The target is a putative adenylate kinase, and the binder is a 66-residue minibinder.

Target sequence: MIIAITGTPGTGKTEVAKLLAKELKWKLIELNKLAEEKNFYRGYDEERECKIVDINKLSREIKKMKENLILEGHFSHDMSCDLVIVLRCAIGELRKRMEKRGWPEQKIEENIEAEIMGICKEEAEDDDKDVLEIDTTGKTAENVTKEIKLKLKKGAII

Starting binder sequence: GYTLETAVVALRQGPDAEERSRIVYAVGDREAELEDSDDAEQLALLAEAKALIREIHQADVKHRLQ

The site on the target combines an acidic helical stretch (Glu109, Glu110, Glu113, Glu122, Glu123), a nonpolar patch (Ala114, Ile116, Met117, Ile119), and neighboring strands and loops that include Glu47, Arg48, Val53 and Asp78. The binder meets it with its second and third helices and its tail. All structures and binding effects here are computed by a prediction model rather than measured.

## Position 61

What does V61L do in the binder's third helix? This mutant is superior to the start by the score and becomes the running best. Val61 only grazes the target's Arg48 and Glu110, whereas the longer leucine rests against both, probably filling a gap. The binder's Asp60 also gains a salt bridge to Arg48.

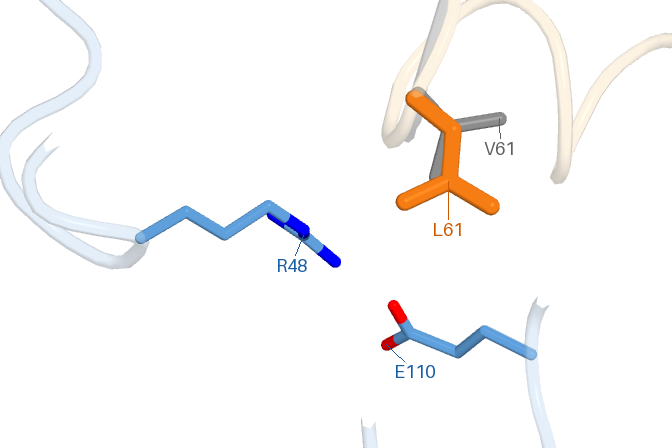
V61L is shown near Arg48 and Glu110, with the old side chain gray, the new one orange and target residues blue. These views use one predicted model apiece and draw its polar contacts as dashes; only those that persist from model to model count as bonds in the text.

## Positions 20 and 64

How does R20L/R64Y fare? It is expected to reduce affinity sharply, and the model cannot place it reliably. In the running best, Arg20 of the second helix pairs with the target's Glu113, and Arg64 of the tail with Asp45. Neither replacement is charged, so either lost bridge could be responsible.

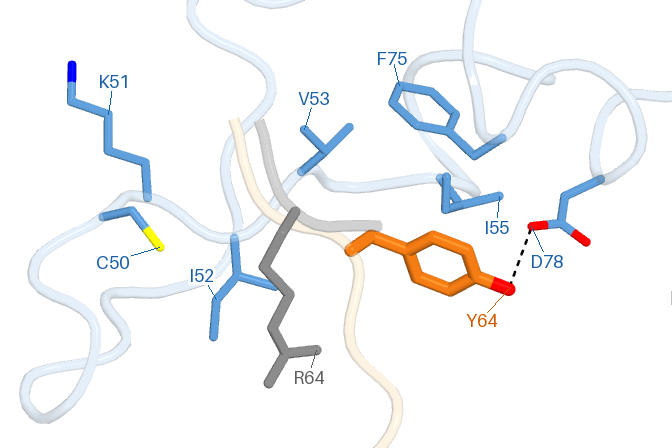
R64Y is shown near the target's Cys50, Ile52 and Phe75.

## Positions 62 and 64

And K62V/R64K, both in the tail? The mutant is inferior by the score, with an uncertain binding mode. Valine cannot reproduce Lys62's salt bridges to the target's Asp78 and Glu123. Lysine keeps the charge at 64 but may fit less well against the target's Cys50 and Ile52.

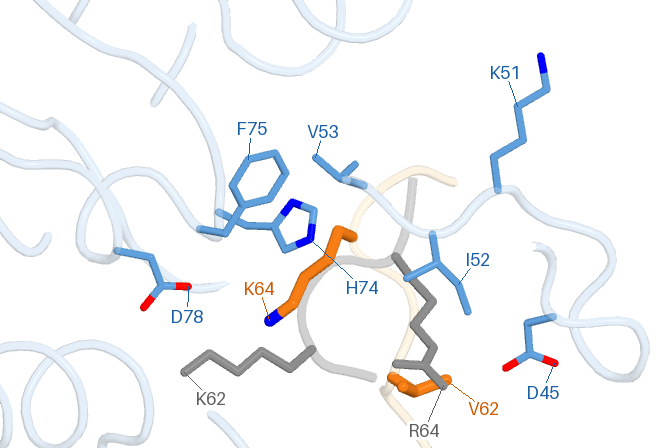
K62V/R64K is shown near the target's Asp45, Ile52 and Asp78.

## Positions 25 and 50

What follows from Y25W/K50A? Predicted affinity falls steeply, and no dependable pose emerges. Tryptophan lacks the hydroxyl with which Tyr25 probably hydrogen-bonds to the target's Arg95, while alanine removes Lys50's bridge to Glu122. Their effects cannot be separated.

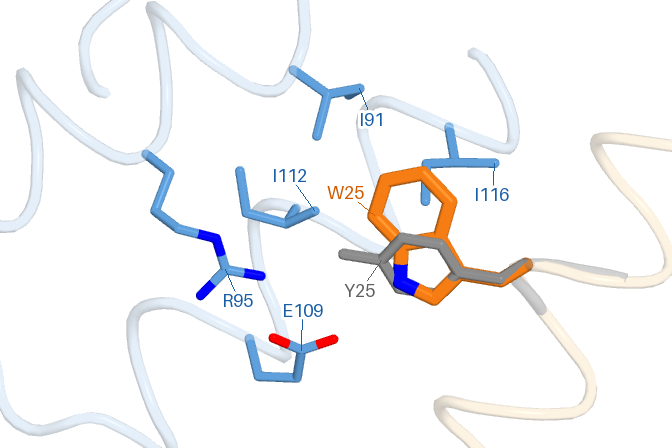
Y25W is laid onto the earlier pose, near the target's Arg95 and Ile116.

## Positions 50 and 54

What about K50H/R54H in the third helix? It is far inferior by the score, and its placement is unresolved. Lys50 and Arg54 form salt bridges with the target's Glu122 and Asp126, respectively. Histidine, shorter and mostly neutral, is probably a poor partner for these acids.

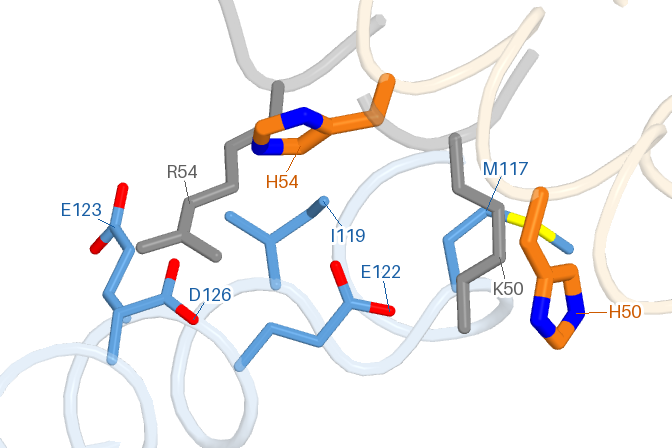
K50H/R54H is shown near the target's Glu122, Glu123 and Asp126.

## Positions 20 and 54

Does R20K/R54Q change the prediction? Yes, it is expected to reduce affinity greatly, and the pose becomes unreliable. Lysine could in principle still pair with the target's Glu113, but glutamine cannot keep Arg54's salt bridge to Asp126. That makes position 54 a plausible, though unisolated, cause.

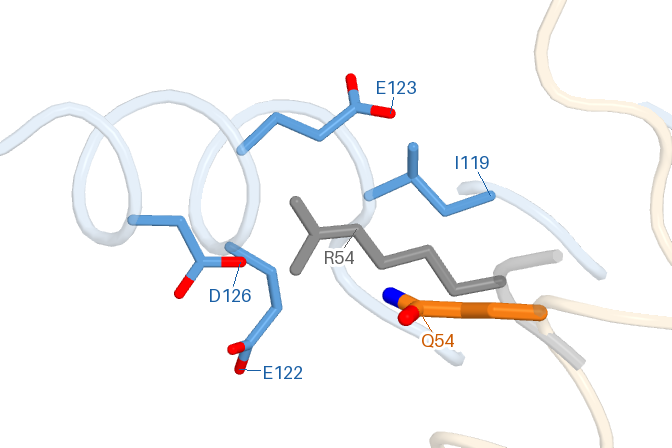
R54Q is shown near the target's Glu123 and Asp126.

## Positions 58 and 63

What is the effect of Q58R/H63G? It is expected to enhance affinity, and both substitutions join the running best. Arg58 gives up Gln58's hydrogen bond to the target's Glu123 without finding a steady partner. Gly63 sheds histidine's contacts with Ile55, Phe75 and Asp78 but retains the backbone hydrogen bond to Val53.

Direct contacts therefore do not explain the gain. The binder's Lys62 now touches Ile55 and its Arg54 gains a bridge to Glu122, so the neighbors may settle more favorably.

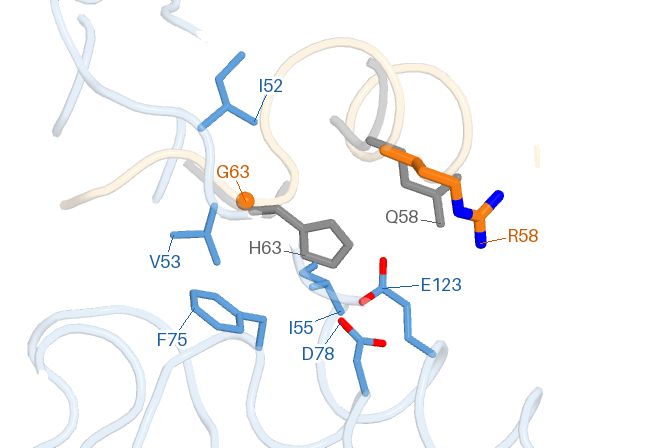
Q58R/H63G is shown near the target's Val53, Asp78 and Glu123.

## Position 50

How does K50I behave alone? By the score it is far inferior, and the model finds no convincing arrangement. Isoleucine cannot maintain Lys50's bridge to the target's Glu122. Together with the alanine and histidine mutants, this suggests a preference for a long, positive side chain here.

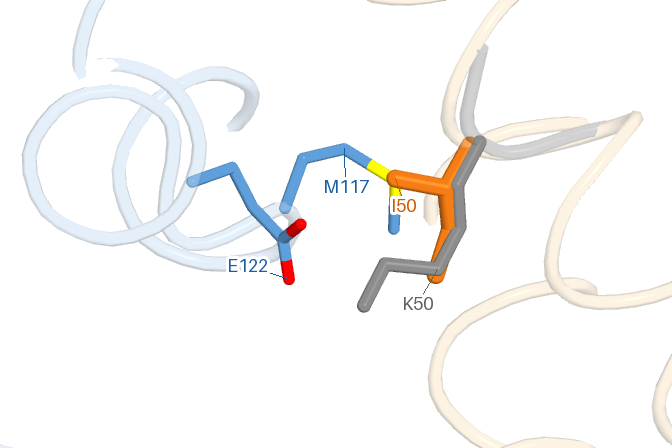
K50I is laid onto the earlier pose, near the target's Met117 and Glu122.

## Positions 54 and 62

Where does R54Y/K62M land? A large reduction in affinity is expected, with the pose in doubt. Arg54 bridges to the target's Glu122 and Asp126, and Lys62 to Asp78 and Glu123. Tyrosine and methionine offer bulk without charge, which probably leaves these acids unpartnered.

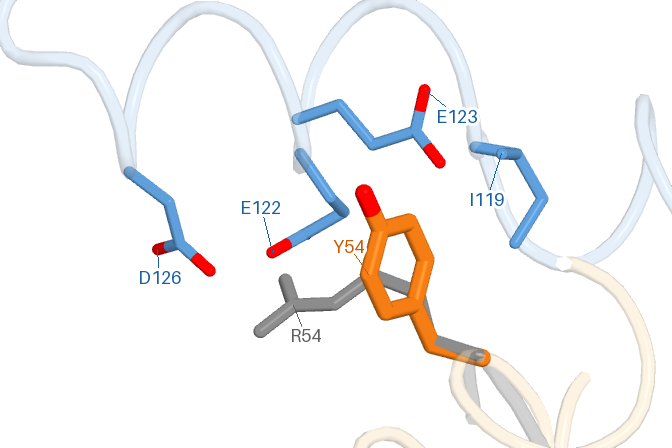
R54Y is laid onto the earlier pose, near the target's Glu122 and Asp126.

## Positions 20 and 57

What happens with R20F/H57L? It proves inferior by the score. Phe20 still lies against the target's Glu113 but cannot form arginine's salt bridge. In the third helix, Leu57 keeps histidine's contact with Ile119 and trades Ala114 for Glu113.

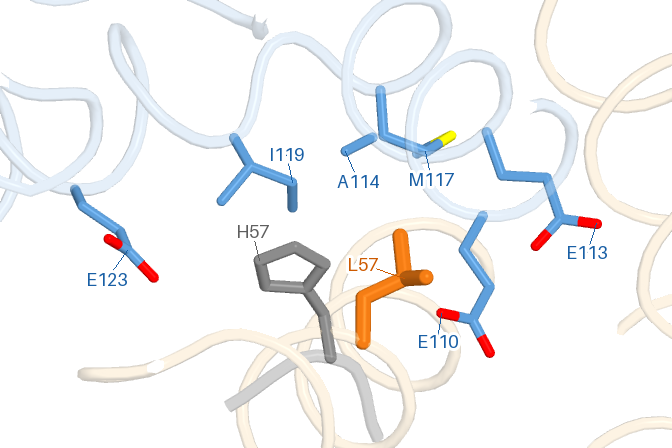
H57L is shown near the target's Glu113, Ala114 and Ile119.

## Position 57

And H57L by itself? Expected affinity is essentially unchanged, so the running best keeps histidine. Leucine again touches the target's Glu113 and Ile119 rather than Ala114 and Ile119, apparently an even exchange. This points to R20F, probably through its lost charge, as the cause of the previous decline.

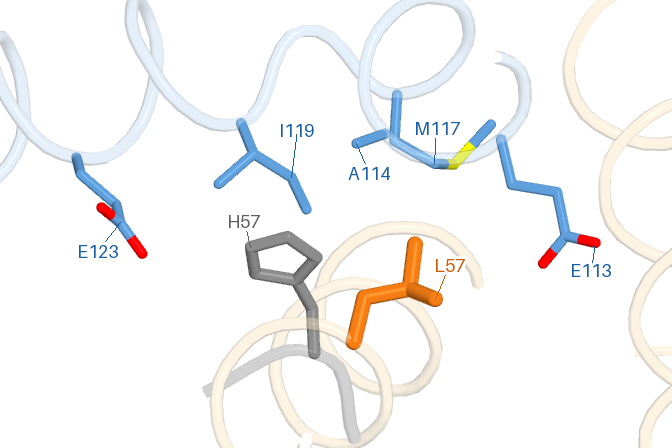
H57L is shown near the target's Glu113, Met117 and Ile119.

## Positions 57 and 60

What does H57L/D60R bring? It is far superior by the score and becomes the running best. Asp60 offered only a backbone hydrogen bond to the target's Arg48. Arg60 keeps it and adds salt bridges to Glu47 and Glu110, which seem to outweigh the nearby positive charge of Arg48.

Leu57 now contacts Glu113, Ala114 and Ile119, and the binder's Arg20 also reaches Glu110. Since H57L alone changes little, D60R probably drives the gain, though the two may cooperate.

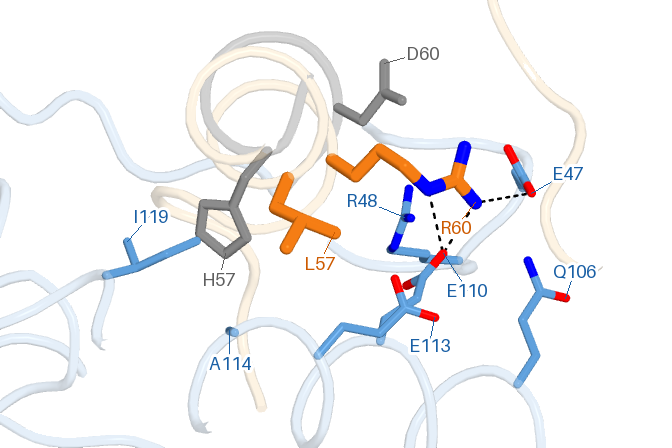
H57L/D60R is shown near the target's Glu47, Arg48, Glu110 and Ile119.

## Positions 57 and 65

How does L57F/L65E compare? It is expected to reduce affinity substantially. Phe57 touches the same target residues as leucine, while Glu65 in the tail exchanges contact with Asn32 for a hydrogen bond to Tyr41. The binder's Arg20, Arg58 and Arg60 each lose a salt bridge, perhaps because the larger ring or the added negative charge disturbs the fit.

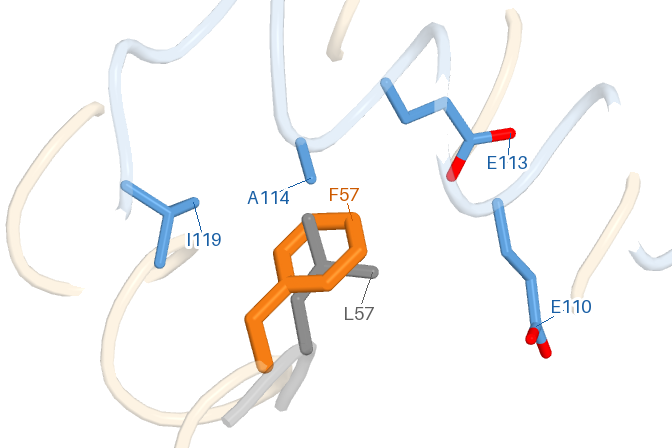
L57F is shown near the target's Glu113, Ala114 and Ile119.

## Positions 57 and 61

What comes of L57H/L61V, which restores two starting residues? The mutant is markedly inferior by the score. His57 lacks leucine's contact with the target's Glu113. Val61 scarcely reaches Glu110 and loses Leu61's backbone hydrogen bond to His74. The binder's Arg20 and Arg60 also lose bridges to Glu110 and Glu47, respectively. The earlier single substitutions make position 61 the likelier cause.

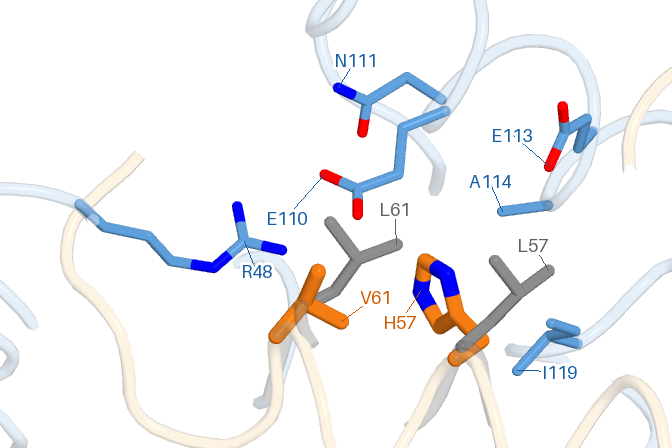
L57H/L61V is shown near the target's Glu110, Ala114 and Ile119.

## Positions 53 and 62

What does I53W/K62T yield? Affinity is expected to drop. In the third helix, Ile53 touches only the target's Met117, whereas tryptophan also reaches Ala114 and Ile119 and hydrogen-bonds to Glu113. However, the binder shifts, its Leu57 loses contacts, and Thr62 retains none of lysine's interactions with Ile55, Asp78 and Glu123. Crowding, lost charge or both may outweigh the added contacts.

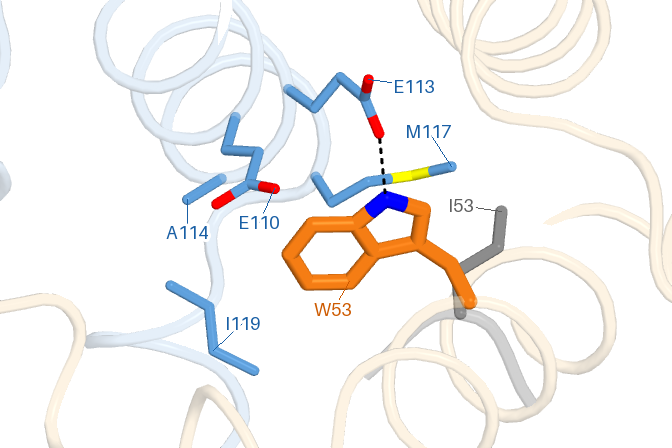
I53W is shown near the target's Glu113, Met117 and Ile119.

## Positions 17 and 28

How does A17P/G28N fare in the second helix? It is expected to enhance affinity and is carried forward. Pro17, like alanine, hardly meets the target, though it might steady the start of the helix. Asn28 rests against the target's Ile116, which glycine only brushed. The binder's Arg54 gains a hydrogen bond to the backbone of Met117, while Lys50 trades its Glu122 bridge for contact with Met117. Neither substitution can be credited alone.

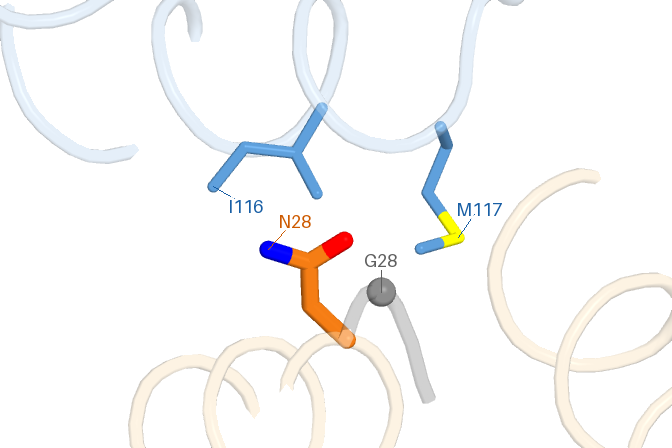
G28N is shown near the target's Ile116 and Met117.

## What the target favors

The best design overall carries A17P/G28N/H57L/Q58R/D60R/V61L/H63G. It is far superior to the start by the score, with a confidently predicted interface.

Final binder sequence: GYTLETAVVALRQGPDPEERSRIVYAVNDREAELEDSDDAEQLALLAEAKALIREILRARLKGRLQ

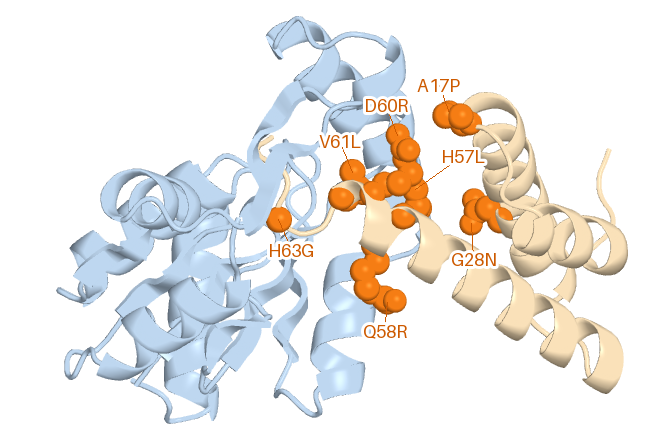
The final complex shows the target in pale blue, the binder in pale orange and the changed side chains as orange spheres.

The predictions favor long, positive binder side chains facing the target's acids: Arg20 at Glu110 and Glu113, Arg60 at Glu47 and Glu110, Arg54 at Glu122, and Lys62 at Asp78 and Glu123. The evidence for 54 and 62 comes only from double mutants, as it does for Arg64 at Asp45 and Tyr25 at Arg95. Lysine is also preferred at 50, although its final pose lacks the salt bridge.

Among these charges, the predictions favor moderate nonpolar side chains: leucine at 61 against Glu110, leucine at 57 against Ile119 (histidine serves equally before Arg60 is added), and isoleucine at 53 against Met117. Asparagine suits 28 beside Ile116, and glycine suffices for the backbone bond at 63. They disfavor neutralizing the basic positions and, less certainly, large aromatic rings at 53 or 57 and an acid at 65.